# A Helical Minibinder Against an Immunoglobulin I-Set Domain

The starting design is a 69-residue minibinder that rests two helices against an immunoglobulin I-set domain protein from Metastrongylidae. All structures and binding outcomes described here are computed, and none is measured.

Target sequence: MDLVVITSPSIQPEKLNITAELRKTVVLPCDAIGIPEPVISWVKAPSNRIEPNEKYQFIGTSLAVRNVLPTDTGFYHCIAKSEAGQAIGYRHLLVDSEFEDADPSYIYTTR

Starting binder: DLRPIADFFDRLSEAFERLRDEPLEAPRRAMEELLREFRRRNPGVSARQFAELRRAAFRYFEFEAALRQ

Backbone model:
Amino acid sequence: MDLVVITSPSIQPEKLNITAELRKTVVLPCDAIGIPEPVISWVKAPSNRIEPNEKYQFIGTSLAVRNVLPTDTGFYHCIAKSEAGQAIGYRHLLVDSEFEDADPSYIYTTR
Amino acid sequence: DLRPIADFFDRLSEAFERLRDEPLEAPRRAMEELLREFRRRNPGVSARQFAELRRAAFRYFEFEAALRQ
């Protein structure tokens, strides 16, 4: 019997707002499921592929952003790909700072 | 809960800064002690999740070591 179970990637939650404390580490989750197991990559919008380095660490499928600064505020895309398809998770990072108010802490402006 | 992981990296960064003038054996030992402490304090973390954290910690140590040249 040659049954093969394949399911397209899924990321939960698809959209998430995350508030981070200045100069601390924040972890952006990317809980991807699928068969076969998807390969995860991270992009800082609009198109900057993230590579592991002193600033960014990959912990399984999650992204740790170290020493967060106001310039780290922005949108991060978690891209899950497999032969069964792809899914995109949207993470909006808002950095609390004494000089900048993070107006939307829990508001998605896109799906 | 991802706060323990974020706290771990903050503690690791603090240890690397404190030991920045020491031979690399010192920050490596501190990292391994922090990993053992994390596992002890977080028994609900699976072996897979811990292995992923440990790998990330060692990669971060490698970048730190490269910057000390």

On the binder's first helix, Leu2 and Ile5 lie against target Val27, Ala6 touches Thr25, and Phe9 spans Thr25, Gln57 and Ile59. Asp10 and Ser13 hydrogen-bond to target Thr25 and Arg66, respectively. The third helix runs past the target's loop at Pro52 to Glu54 and the strand at Gln57 to Ile59, while its Arg48 forms a salt bridge with target Glu37.

Each trial makes substitutions in the reference, the best design so far, and is compared with it.

## Trial 1: Phe58His

The Phe58His variant is predicted to be a weaker binder than the reference. Binder Phe58, on the third helix, has no steady contact with the target, yet the histidine variant finds no reliable pose. The contacts do not explain this, although a more polar ring might disturb the binder's own packing.

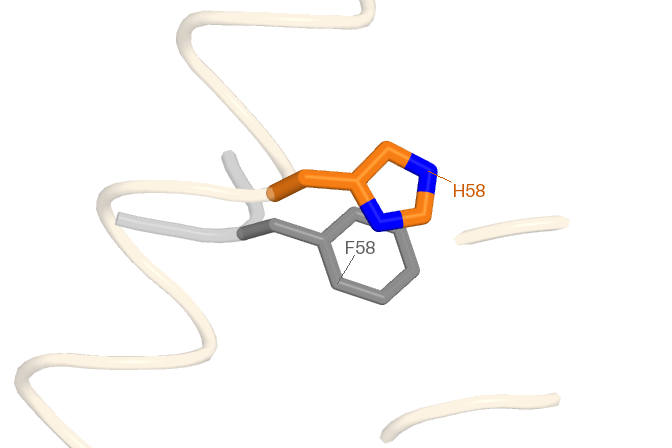
Phe58His, with no target residue near enough to draw; close-ups show old side chains in gray, new ones in orange and target residues in blue. Each close-up shows one of several predicted models, with close polar atoms joined by dashes; only those that persist from model to model count as bonds in the text.

## Trial 2: Ala6Asn + Tyr60Met

Ala6Asn + Tyr60Met strongly disfavors predicted binding. In the reference, binder Ala6 sits against target Thr25, while Tyr60 lies along Gln57 and Arg66 and hydrogen-bonds to the latter. Asparagine adds polar bulk, methionine removes the ring and hydroxyl, and the docking becomes uncertain. Either change could be responsible.

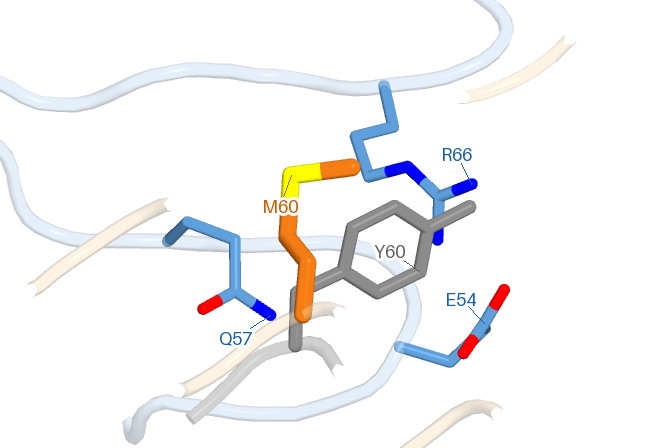
Tyr60Met beside target Glu54, Gln57 and Arg66.

## Trial 3: Phe9Tyr + Leu67Ala

Phe9Tyr + Leu67Ala leaves a much weaker binder in the prediction, with no dependable pose. Tyrosine adds a hydroxyl where binder Phe9 meets target Thr25, Gln57 and Ile59, and alanine shortens the side chain that reached target Glu54. Burying a hydroxyl without a partner can be costly, but so can losing packing, and the two are not separated here.

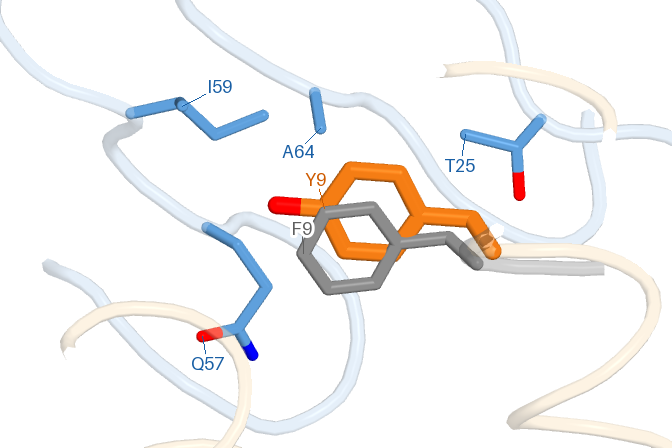
Phe9Tyr, overlaid on the earlier pose, with target Thr25, Gln57, Ile59 and Ala64.

## Trial 4: Ala6Val + Glu64Met

Given Ala6Val + Glu64Met, expected binding is greatly diminished. Binder Glu64 lies near the like charge of target Glu54, so a neutral replacement looks helpful in isolation. Valine, however, brings a branched side chain, less suited to helices, to the alanine's place against target Thr25. No convincing complex emerges, and any benefit of removing the charge stays hidden.

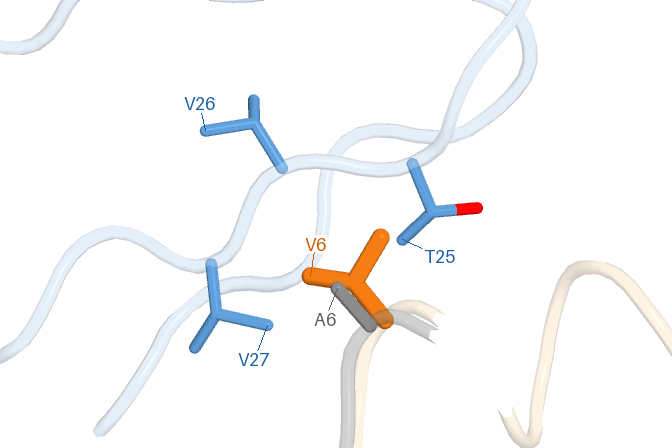
Ala6Val, overlaid on the earlier pose, with target Thr25, Val26 and Val27.

## Trial 5: Ile5Ser + Ala56Phe

Set against the reference, the Ile5Ser + Ala56Phe variant is modelled as a far weaker binder, without a settled placement. Serine removes much of the hydrophobic surface that meets target Val27, and phenylalanine puts a large ring where binder Ala56 touches target Ile59. Lost packing, crowding or both may be at work.

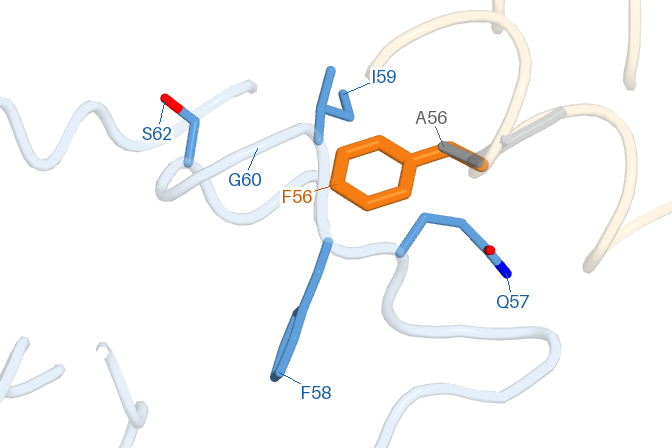
Ala56Phe, overlaid on the earlier pose, with target Gln57 to Gly60 and Ser62.

## Trial 6: Arg59Ile

Arg59Ile, on the third helix, sharply disfavors computed binding. Binder Arg59 rests against target Pro52, and the isoleucine variant cannot be placed with confidence. A shorter side chain may miss a contact that this particular reference depends on.

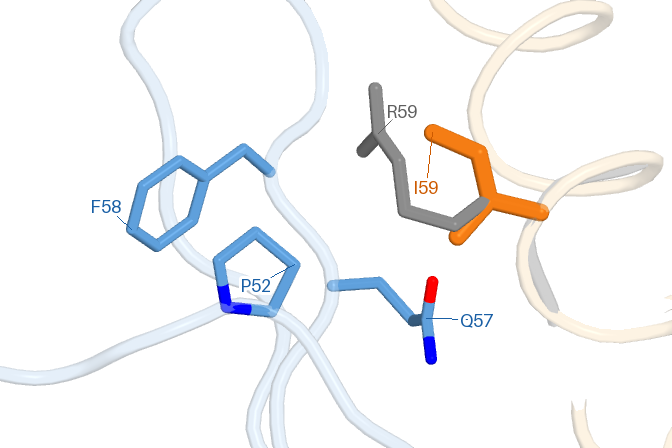
Arg59Ile, overlaid on the earlier pose, with target Pro52, Gln57 and Phe58.

## Trial 7: Ile5Tyr

Ile5Tyr yields a stronger predicted binder. Binder position 5 exchanges its contact with target Val27 for one with target Ile59. The longer aromatic side chain plausibly helps cover a hydrophobic residue that binder Phe9 also touches. This variant becomes the reference.

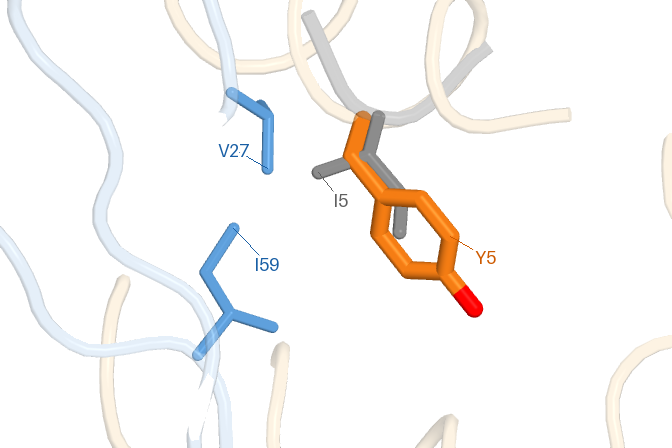
Ile5Tyr with target Val27 and Ile59.

## Trial 8: Ala56Thr

With Ala56Thr, binding is expected to fall steeply. Binder Ala56 lies against target Ile59, and the threonine variant has no well-defined pose. Because the substitution comes alone, it suggests that even modest branching and polarity fit poorly where the helix approaches the target strand.

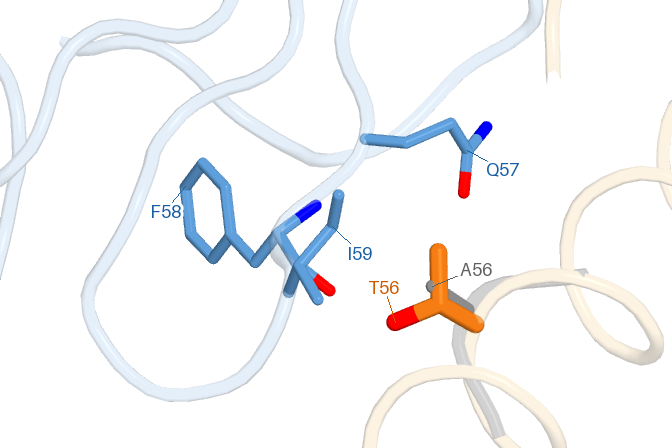
Ala56Thr, overlaid on the earlier pose, with target Gln57, Phe58 and Ile59.

## Trial 9: Asp10Ala + Glu52Asp

The Asp10Ala + Glu52Asp variant is a much weaker predicted binder than the reference. Binder Asp10 touches target Lys24 and hydrogen-bonds to both the backbone and side chain of Thr25, bonds that a methyl group cannot make. Aspartate at binder position 52 shortens the reach toward target Ile59 and Gly60. The docking becomes unreliable, with neither change singled out.

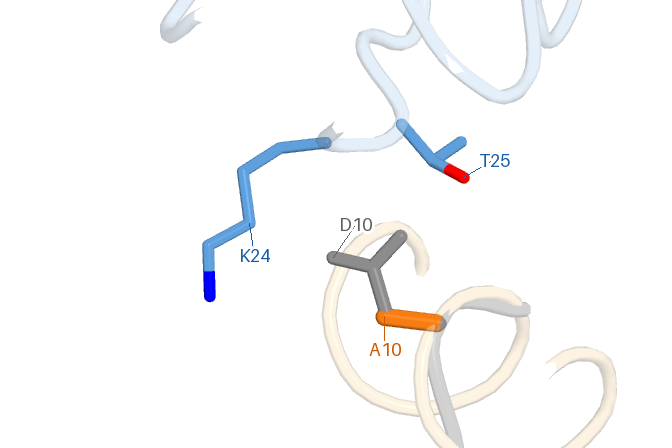
Asp10Ala, overlaid on the earlier pose, with target Lys24 and Thr25.

## Trial 10: Phe9Gln + Ser13Thr

Phe9Gln + Ser13Thr weighs heavily against binding in the model, leaving the pose unresolved. Glutamine replaces the ring over target Thr25, Gln57 and Ile59 with a flexible polar group. Threonine retains a hydroxyl but adds a methyl where binder Ser13 bonds to target Arg66. Losing the ring is the larger chemical change, though both may contribute.

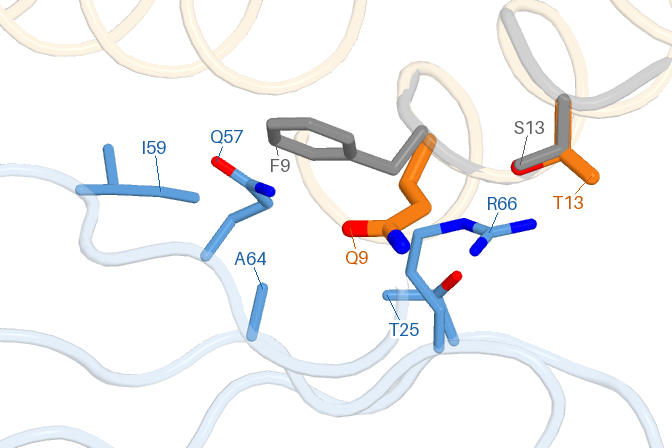
Phe9Gln + Ser13Thr, overlaid on the earlier pose, with target Thr25, Gln57, Ile59, Ala64 and Arg66.

## Trial 11: Ala56Trp + Arg59Tyr

Ala56Trp + Arg59Tyr leaves the binder far weaker by prediction. Bulky rings replace the alanine against target Ile59 and the flexible arginine against target Pro52, and no credible arrangement results. Crowding at binder position 56 would agree with the threonine trial, but the tyrosine's share is unknown.

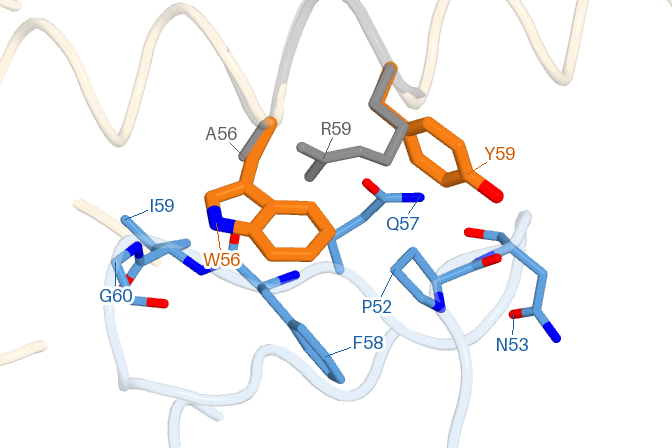
Ala56Trp + Arg59Tyr, overlaid on the earlier pose, with target Pro52, Asn53 and Gln57 to Gly60.

## Trial 12: Tyr5Ile + Phe63Arg

Given Tyr5Ile + Phe63Arg, the model expects greatly diminished binding. The restored isoleucine returns from target Ile59 to Val27, undoing the earlier gain. Arginine at binder position 63 keeps target Asn53 but loses Pro52, a natural partner for an aromatic ring. Binder Arg59 also leaves Pro52, and binder Leu53 leaves target Ile59, suggesting that the third helix sits less snugly.

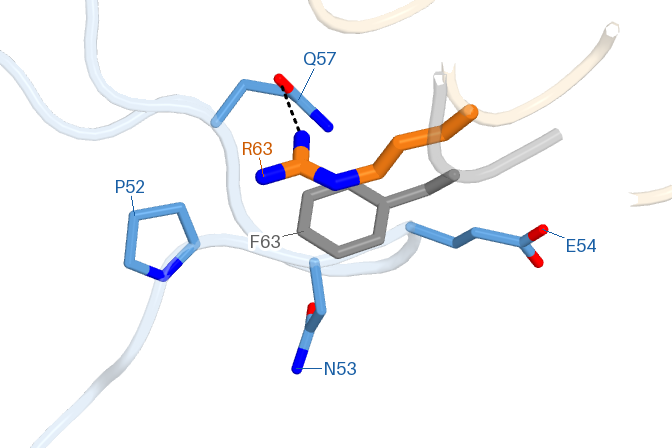
Phe63Arg with target Pro52, Asn53, Glu54 and Gln57.

## Trial 13: Phe9His + Ala56Leu

The Phe9His + Ala56Leu variant is computed to bind far more weakly than the reference, and its position is uncertain. Both original side chains touch target Ile59. Histidine offers it a smaller, more polar ring, while leucine demands more room than alanine. Either could upset the fit.

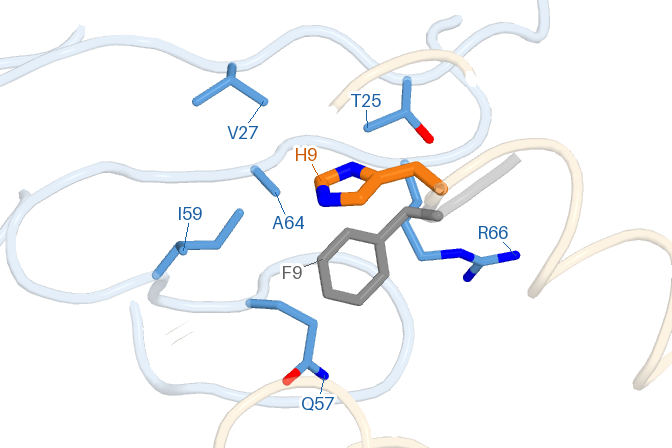
Phe9His, overlaid on the earlier pose, with target residues including Thr25, Gln57, Ile59 and Ala64.

## Trial 14: Arg59Met

Arg59Met has an essentially neutral influence on predicted binding. Methionine lies against target Pro52 as arginine does, which suggests that a long, flexible chain serves here without a positive charge. The reference keeps its arginine.

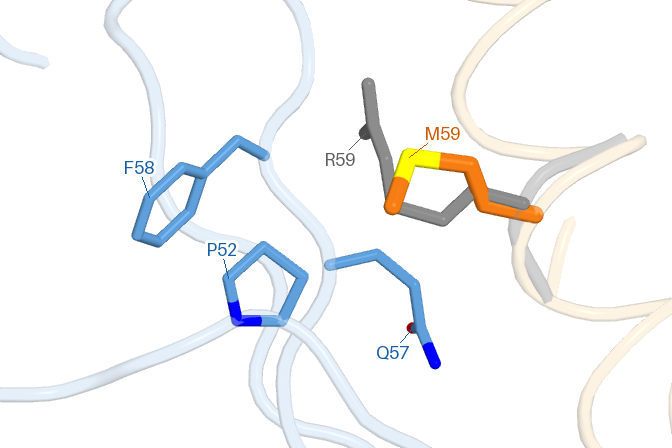
Arg59Met with target Pro52, Gln57 and Phe58.

## Trial 15: Asp10Asn

Asp10Asn makes for a much weaker binder in the calculation. Asparagine preserves the hydrogen bonds to target Thr25 and the contact with Lys24, losing only the packing against Thr25. The missing negative charge is a plausible cause, since a carboxylate is a stronger hydrogen-bond acceptor than an amide and complements the nearby lysine.

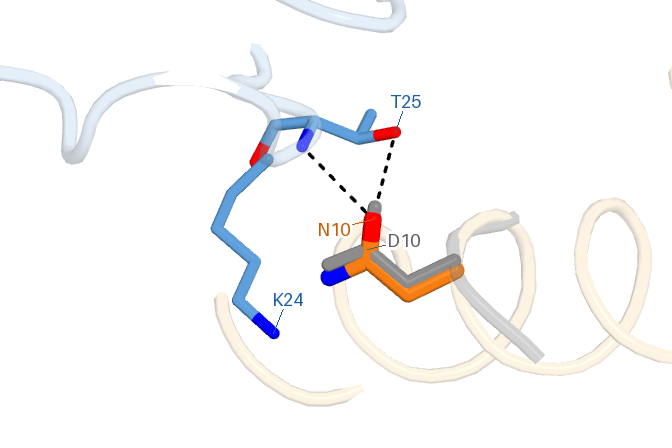
Asp10Asn with target Lys24 and Thr25.

## Trial 16: Arg3Gln + Tyr60Leu

With Arg3Gln + Tyr60Leu, expected binding improves. Binder position 3 has no steady target contact before or after. Leu60 gives up the hydrogen bond to target Arg66 but still packs against it and Gln57, and now meets Glu54.

Nearby, binder Glu52 trades packing on target Gly60 for a hydrogen bond to its backbone, Ala56 shifts from target Ile59 to Gln57, and Phe63 leaves target Pro52. The compact leucine may let the helix settle differently, although its effect is not isolated. Both substitutions enter the reference.

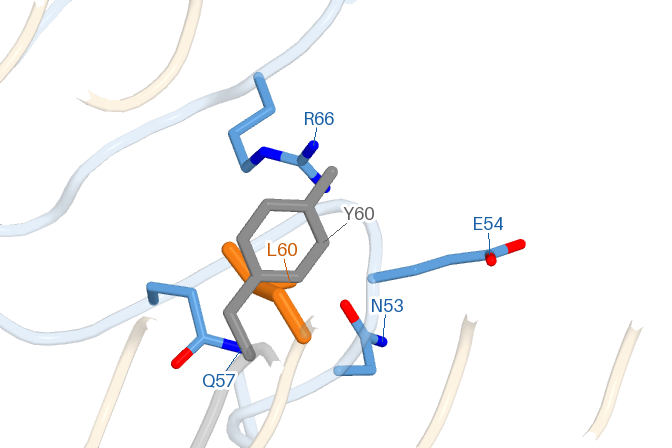
Tyr60Leu with target Asn53, Glu54, Gln57 and Arg66.

## Trial 17: Phe9Glu

The Phe9Glu variant is a far weaker modelled binder than the reference, with no trustworthy pose. Binder Phe9 now touches target Thr25, Gln57, Ile59, Ala64 and Arg66. Despite that nearby arginine, a carboxylate probably cannot replace the ring's broad nonpolar surface, a reading consistent with the earlier polar replacements.

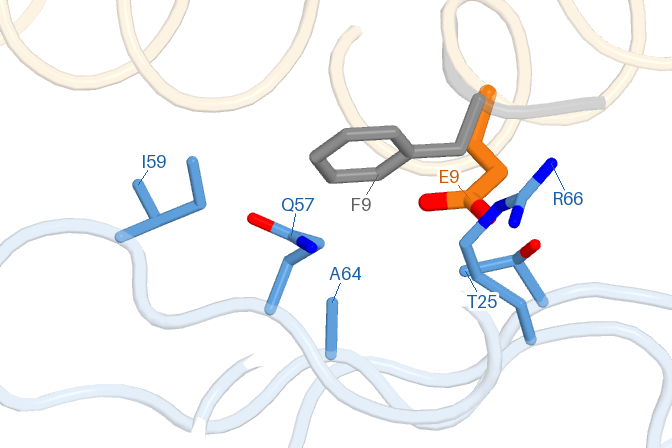
Phe9Glu, overlaid on the earlier pose, with target Thr25, Gln57, Ile59, Ala64 and Arg66.

## Trial 18: Arg59Ile + Glu62Pro

Arg59Ile + Glu62Pro favors predicted binding. Binder Arg59 here packs against target Pro52 and hydrogen-bonds to Gln57, whereas isoleucine only grazes them. Neither residue at binder position 62 makes steady target contact. Binder Phe63 regains target Pro52, Glu52 exchanges its backbone hydrogen bond for packing on target Ile59 and Gly60, and Ala56 leaves target Gln57.

Proline often bends helices and may reposition Phe63, but that is an inference. Arg59Ile alone was strongly unfavorable in the starting design, so its effect appears to depend on the proline, the intervening substitutions or both. The pair is carried forward.

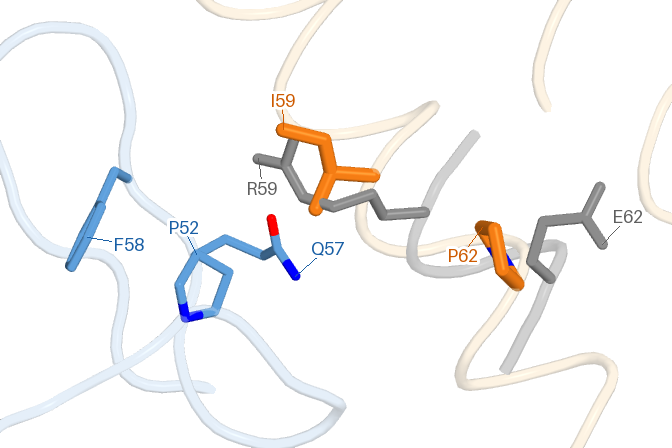
Arg59Ile + Glu62Pro with target Pro52, Gln57 and Phe58.

## What the target asks of a binder

The best design carries Arg3Gln + Ile5Tyr + Arg59Ile + Tyr60Leu + Glu62Pro. It is predicted to bind far better than the starting design, with a confidently modelled interface.

Final binder: DLQPYADFFDRLSEAFERLRDEPLEAPRRAMEELLREFRRRNPGVSARQFAELRRAAFILFPFEAALRQ

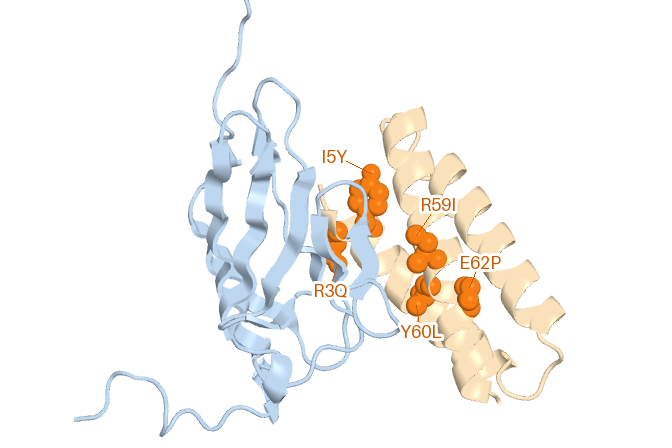
The final complex, with the target in pale blue, the binder in pale orange and side chains that differ from the start as orange spheres.

On the binder's first helix, the predictions favor aromatic cover for target Ile59, supplied by Tyr5 and Phe9, and an aspartate at position 10 beside target Lys24 and Thr25. Leu2 against target Val27 and Pro29, the small Ala6 against Thr25, and Ser13 bonded to Arg66 complete this face, though none is tested alone.

On the third helix, they favor alanine at position 56, even though it has no steady target contact in the final model. The best arrangement has binder Leu60 against target Glu54, Gln57 and Arg66, Phe63 against the Pro52 loop, and Glu52 beside target Ile59 and Gly60. The preference at binder position 59 depends on its surroundings.

The predictions argue against polar replacements for binder Phe9, neutralizing Asp10 and enlarging Ala56, and more tentatively against enlarging Ala6 or replacing Phe63. They also favor keeping binder Phe58, despite its lack of steady contact with the target.